Student: The target is a DRBM domain-containing protein from Mycenaceae.

Target sequence: MASSVTRMNNYLQSKGQAHLLSWSESSSGPSNQIAWTIQCKVDGDVLGTGVADTKASAREAAASQALQTLGL

Starting nanobody, numbered sequentially along the chain: QVQLVESGGGLVQAGGSLRLSCAASGRTYRIQEMGWFRQAPGKEREFVAAIRWIDGSTYYADSVKGRFTISRDNAKNTVYLQMNSLKPEDTAVYYCAAPEGLIDIRDSEAKNYWGQGTQVTVSS

Backbone model:
Amino acid sequence: MASSVTRMNNYLQSKGQAHLLSWSESSSGPSNQIAWTIQCKVDGDVLGTGVADTKASAREAAASQALQTLGL
Amino acid sequence: QVQLVESGGGLVQAGGSLRLSCAASGRTYRIQEMGWFRQAPGKEREFVAAIRWIDGSTYYADSVKGRFTISRDNAKNTVYLQMNSLKPEDTAVYYCAAPEGLIDIRDSEAKNYWGQGTQVTVSS
Repeated sequence: MASSVTRMNNYLQSKGQAHLLSWSESSSGPSNQIAWTIQCKVDGDVLGTGVADTKASAREAAASQALQTLGL
Repeated sequence: QVQLVESGGGLVQAGGSLRLSCAASGRTYRIQEMGWFRQAPGKEREFVAAIRWIDGSTYYADSVKGRFTISRDNAKNTVYLQMNSLKPEDTAVYYCAAPEGLIDIRDSEAKNYWGQGTQVTVSS
């Protein structure tokens, strides 16, 4: 079962547009309660946002939302 | 924003063939379906054929089944309509279309992106 990040990459690759995929990352909160906010973007078009206590989880959540936005 | 540009129309004798092309540009990652409509003078625009991007499934109006074939080139974001055994009643302006959002291209609620159209004229 492919992760949402992998599925986003594969989909865009099928459209010849994988190079347009980018991510924004920011963090907030005290060092023992860091919250990561990540946006999944295609050509500057924000398709999903994820918030989690690790970068990996936030990125996966952002990618999952992006897939949902695209109906995938 | 998505732009659709058709090409390949022209004048052909009945029984002949034409291949139409539609190239998509812009935010094509948001498009999951592309297809063709046609409009003859004095008639309403009618569905011809469509192809879904993810699985390549195709569907056709009854009037063109067996004669027309829709296909795609994913890397070029282009769809093709191969029209064989053309009849005078196929004479129309052919429009490429793609729905905005996740709605079926044929749905009356669909707000399709449209090309400018390409004329197909079939002489008897």

The structures and binding effects are all computed rather than measured, so they may be mistaken.

What does Arg27Phe do in the nanobody's CDR1?

Tutor: Predicted binding is reduced. Arg27 lies against the target's Asp45 and forms a salt bridge with it, while the mutant cannot be placed on the target with confidence. Phenylalanine has no charge to offer the carboxylate, which probably explains the loss. The starting design remains the current lead.

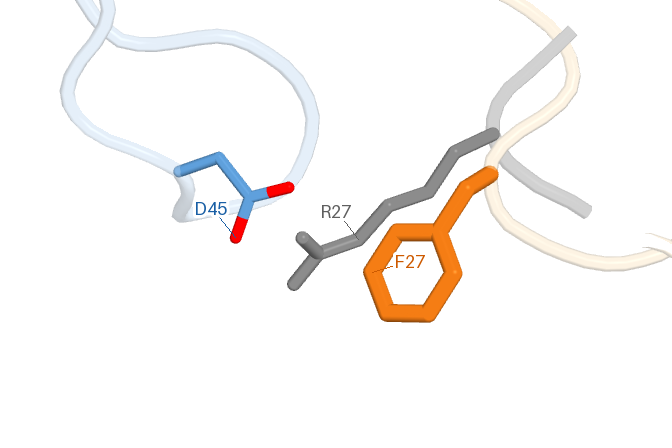
Arg27Phe beside target Asp45, with the old side chain in gray, the new one in orange and the target's residues in blue. Only one of the repeated predictions is pictured each time, with dashes for its possible hydrogen bonds; the text goes by what most predictions agree on, which may be fewer bonds.

Student: And Arg30Ile, further along that loop?

Tutor: This mutant is predicted to bind worse, so it is set aside. The binder's Arg30 also makes a salt bridge with target Asp45, and no reliable pose emerges with isoleucine. A short hydrocarbon side chain presumably leaves the aspartate short of a polar partner.

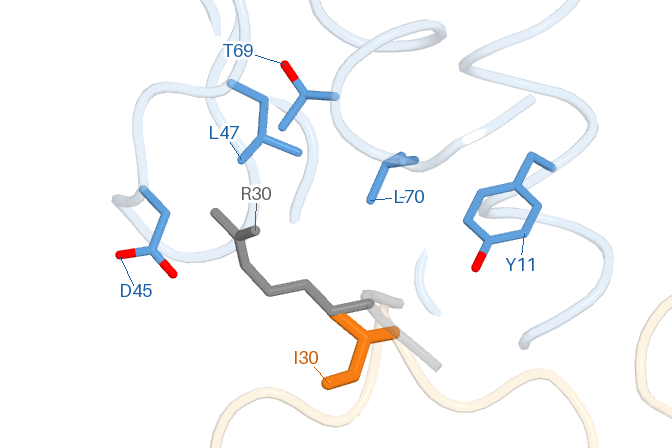
Arg30Ile with target Tyr11, Asp45, Leu47 and Leu70.

Student: What about Tyr29Arg, between those arginines?

Tutor: Predicted affinity decreases. The binder's Tyr29 rests against target Val42, Asp45 and Leu47, and hydrogen-bonds to Asp45 and the Val42 backbone. Its own backbone bonds to target Tyr11 and Gln17. With arginine the placement is uncertain. A flexible, charged chain seems a poor substitute for a ring on this partly hydrophobic surface, even with an aspartate nearby.

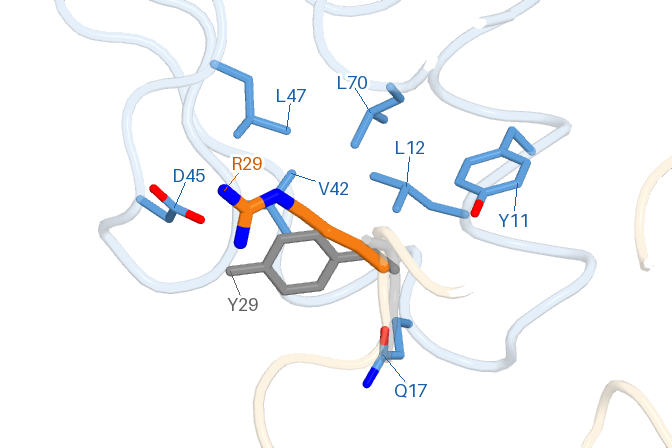
Tyr29Arg laid onto the earlier design's pose, with target Tyr11, Gln17, Val42, Asp45 and Leu47.

Student: How does Arg27Lys fare?

Tutor: It is expected to be a stronger binder and becomes the current lead. Lysine keeps the salt bridge to target Asp45, though it loses arginine's packing against that residue, and the backbone bond from binder Tyr29 to target Gln17 disappears. Keeping the positive charge probably preserves the pairing, but these contacts don't explain the gain.

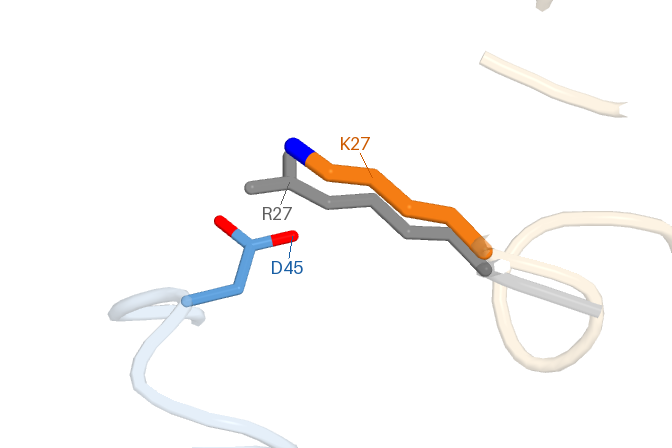
Arg27Lys beside target Asp45.

Student: With Lys27 in place, what comes of Ile31Val in CDR1?

Tutor: Predicted binding is essentially unchanged, and the current lead keeps Ile31. Either residue hydrogen-bonds to target Lys15 through its backbone, so trimming a methyl group plausibly matters little. The binder's Gln32 gains some packing against target Leu70, to no evident benefit.

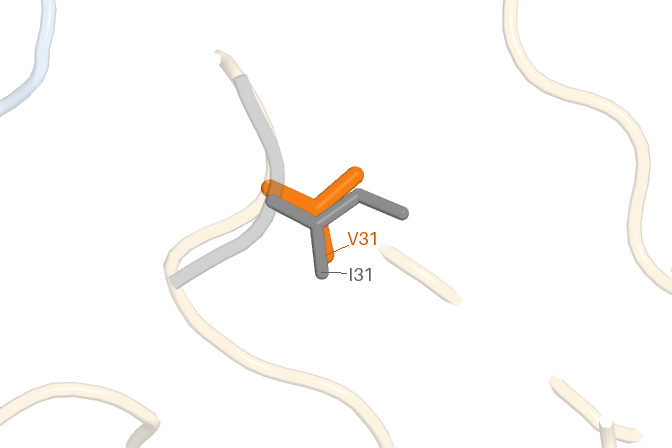
Ile31Val, with no target residue close enough to be drawn.

Student: What if Tyr29Arg is made on this Lys27 background?

Tutor: Predicted affinity decreases sharply. In the current lead, Tyr29 still nestles against target Val42, Asp45 and Leu47, with hydrogen bonds to Asp45 and, through its backbone, to Tyr11. Arginine again leaves the complex poorly defined, which suggests the mismatch lies at position 29 itself.

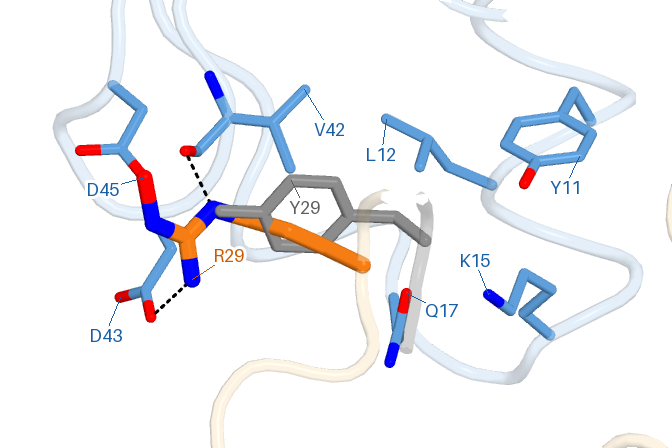
Tyr29Arg among target Tyr11, Lys15, Val42, Asp43 and Asp45.

Student: And Tyr29Val?

Tutor: That mutant is expected to be a much weaker binder, and it has no dependable pose. Valine is hydrophobic, but probably too small to cover the surface the ring covers on target Val42 and Leu47. Taken with arginine, this suggests the site needs a broad, flat side chain.

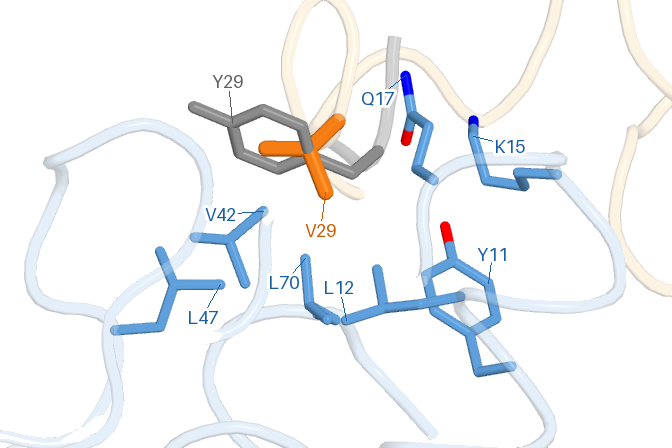
Tyr29Val with target Tyr11, Val42, Leu47 and Leu70.

Student: What happens with Gln32Asn, also in CDR1?

Tutor: Predicted binding is reduced. The binder's Gln32 leans on target Tyr11 and hydrogen-bonds both to it and to the backbone of Leu70, linking two helices. The asparagine mutant finds no convincing placement. It has the same amide on a chain one carbon shorter, so the likely problem is reach.

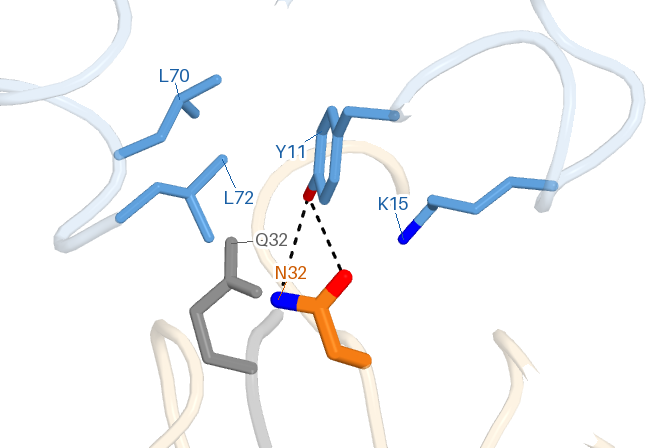
Gln32Asn with target Tyr11, Lys15, Leu70 and Leu72.

Student: Suppose Lys27Arg and Gln32Asn are combined with Ile54Val in CDR2.

Tutor: The combination is far inferior by the score. In the current lead, Lys27 pairs with target Asp45, Gln32 links Tyr11 and Leu70, and Ile54 touches Leu72. The mutant's pose is too uncertain to show what survives. Arginine at 27 and asparagine at 32 are each less favored in single comparisons, so both may contribute, and the part played by Val54 cannot be separated. None of these edits is carried forward from here.

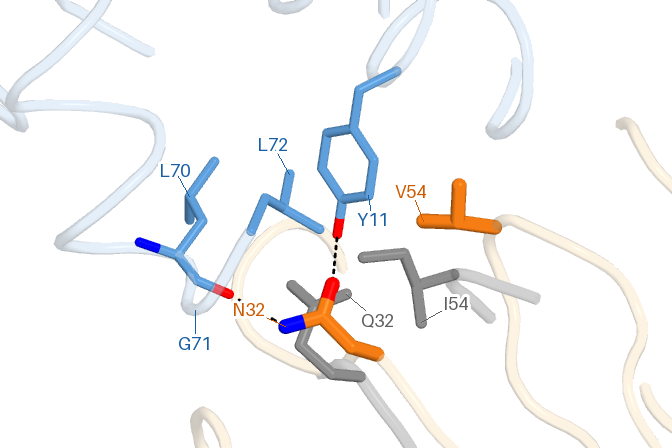
Gln32Asn and Ile54Val with target Tyr11, Leu70, Gly71 and Leu72.

Student: What does Arg30Tyr give?

Tutor: Predicted binding is improved, and Tyr30 joins Lys27 in the current lead. The salt bridge to target Asp45 becomes a hydrogen bond, and the ring settles against target Leu47 and Leu70. Next door, binder Tyr29 trades its packing against Asp45 and Leu47 for contact with target Asp43. Position 30 apparently needs a long side chain that can bond to the aspartate, which arginine and tyrosine offer and isoleucine does not. Tyrosine also covers the leucines, a likely source of its advantage.

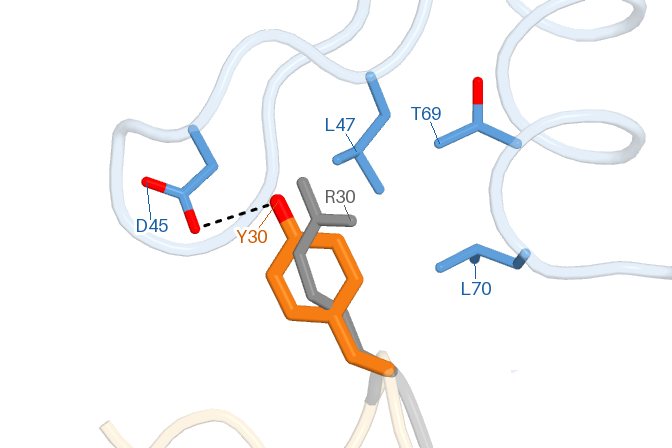
Arg30Tyr with target Asp45, Leu47, Thr69 and Leu70.

Student: And Gly26Thr, at the start of CDR1?

Tutor: This one is predicted to bind worse, so glycine stays. Neither residue makes lasting contact with the target, so contacts don't account for it. Glycine can adopt backbone angles that a branched residue resists, and the loop may depend on that.

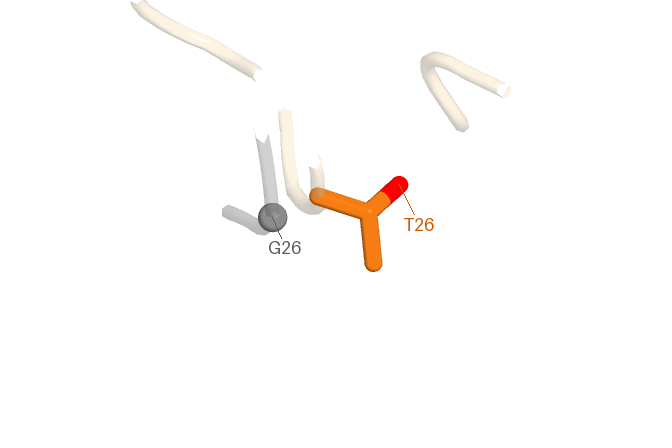
Gly26Thr, with no target residue near enough to appear.

Student: How about Lys27Asn?

Tutor: Predicted affinity decreases substantially. In the current lead, Lys27 lies along target Asp45 and makes a salt bridge with it, whereas the mutant has no trustworthy pose. Asparagine is polar but short and neutral. Together with the phenylalanine result, that points to a need for positive charge on a long side chain.

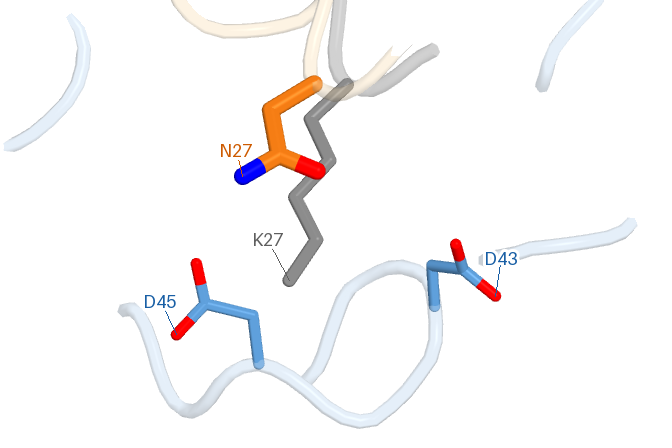
Lys27Asn near target Asp43 and Asp45.

Student: What is the effect of Tyr29Phe?

Tutor: The mutant is superior by the score, so the current lead now carries Lys27, Phe29 and Tyr30. Removing the hydroxyl removes the hydrogen bonds to target Asp45 and the Val42 backbone. The ring stays against target Val42 and Asp43 and regains Leu47, while the backbone keeps its bond to Tyr11 and recovers the one to Gln17. The ring, which arginine and valine lack, appears to be what matters. Without the hydroxyl it may seat more comfortably, and Asp45 has other partners on the binder.

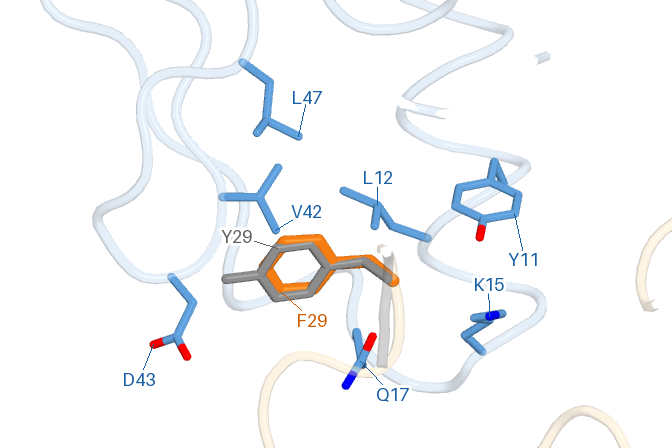
Tyr29Phe with target Tyr11, Gln17, Val42, Asp43 and Leu47.

Student: What about Ile31Val together with Trp53Gln and Ile54Val in CDR2?

Tutor: Predicted affinity increases, and all three edits enter the current lead. Before, Ile31 has a backbone bond to target Lys15, Trp53 rests on Lys15, and Ile54 contacts target Tyr11 and Leu72. Afterwards, Val31 and Gln53 only graze Tyr11 and Lys15, and Val54 just brushes target Gly71.

Elsewhere, the binder's framework residue Asn77 gains a hydrogen bond to Lys15, while binder Thr28 loses its backbone bond to that lysine. Phe29 exchanges target Leu47 for Leu20. Smaller side chains may let the nanobody settle a little differently, but no single edit can take the credit. Ile31Val alone is neutral on an earlier background, and the other two are never isolated.

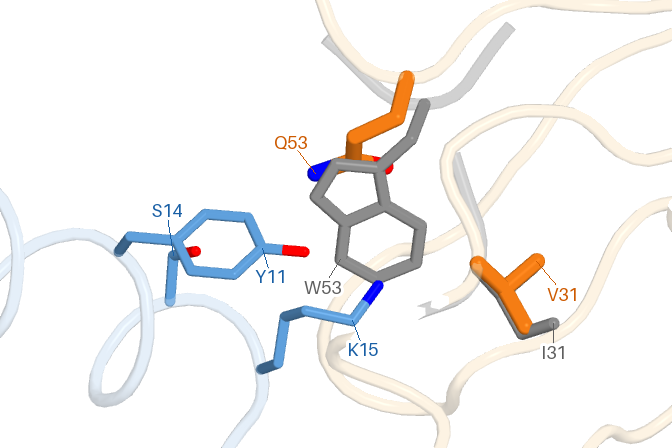
Trp53Gln and Ile31Val with target Tyr11, Ser14 and Lys15.

Student: How do Thr28Glu, Phe29Leu and Gln32Asp fare together in CDR1?

Tutor: That mutant is predicted to bind far worse, and the current lead stands. Thr28 hydrogen-bonds to target Gln17, Phe29 fits against Leu20, Val42 and Asp43, and Gln32 bonds to Tyr11 and the Leu70 backbone. With all three replaced, no clear binding arrangement is found. The edits remove a ring, shorten position 32 and add negative charge to a loop facing target Asp43 and Asp45. Any of these could be responsible.

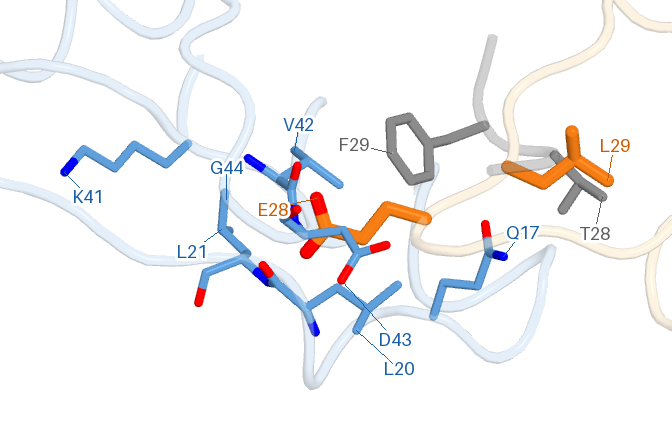
Phe29Leu and Thr28Glu laid onto the earlier design's pose, with target Gln17, Leu20, Val42 and Asp43.

Student: What does Leu102Phe do in CDR3?

Tutor: Predicted binding is reduced, so leucine is kept. Both side chains sit against Gly71, near the end of the target chain. The larger ring picks up no new partner, though the contacts leave the decline itself unexplained.

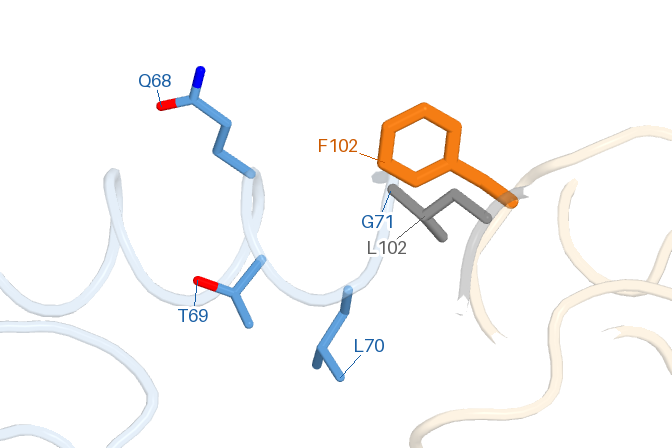
Leu102Phe with target Gln68, Thr69, Leu70 and Gly71.

Student: And Gly26Ile?

Tutor: It is expected to be a far weaker binder. The binder's Gly26 only skims target Gln17, yet with isoleucine the pose becomes doubtful. Isoleucine, like threonine, branches right next to the backbone, so both may disturb the shape of CDR1 just ahead of its main contacts.

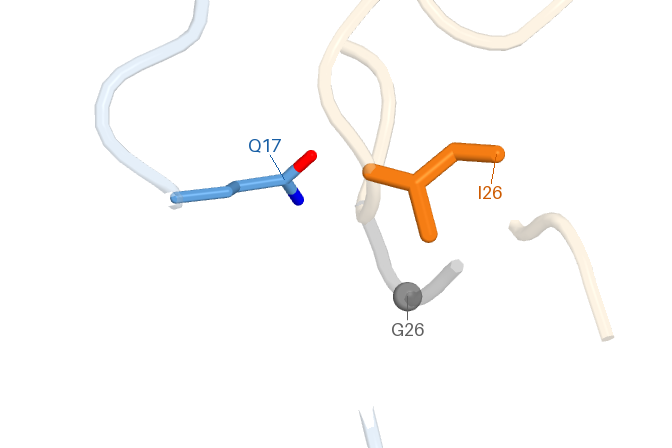
Gly26Ile laid onto the earlier design's pose, beside target Gln17.

Student: Which design comes out best overall?

Tutor: The one carrying Arg27Lys, Tyr29Phe, Arg30Tyr, Ile31Val, Trp53Gln and Ile54Val. It is predicted to bind far better than the starting nanobody, and its interface is modelled with confidence.

Final sequence: QVQLVESGGGLVQAGGSLRLSCAASGKTFYVQEMGWFRQAPGKEREFVAAIRQVDGSTYYADSVKGRFTISRDNAKNTVYLQMNSLKPEDTAVYYCAAPEGLIDIRDSEAKNYWGQGTQVTVSS

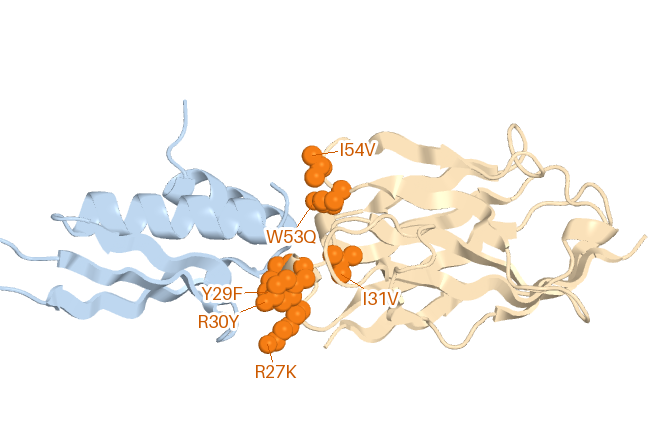
The whole final complex, with the target in pale blue, the binder in pale orange and the side chains that differ from the start as orange spheres.

Student: So what does this target want from a binder?

Tutor: The predictions favor an interface carried mainly by CDR1. Position 27 wants a long, positive side chain for target Asp45, preferably lysine. Position 29 wants an aromatic ring, best phenylalanine, against target Leu20, Val42 and Asp43. Tyrosine suits position 30, where it bonds to Asp45 and covers Leu47 and Leu70. Glutamine at 32 has the reach to link target Tyr11 with the Leu70 backbone.

Around that core, binder Thr28 bonds to target Gln17, Asn77 bonds to Lys15, and Leu102 rests on Gly71. Smaller residues at binder positions 31, 53 and 54 are favored as a set.

The predictions argue against a neutral residue at 27, arginine or valine at 29, isoleucine at 30, a shorter amide at 32 and phenylalanine at 102. They also favor leaving Gly26 free of branched side chains, even though it hardly meets the target.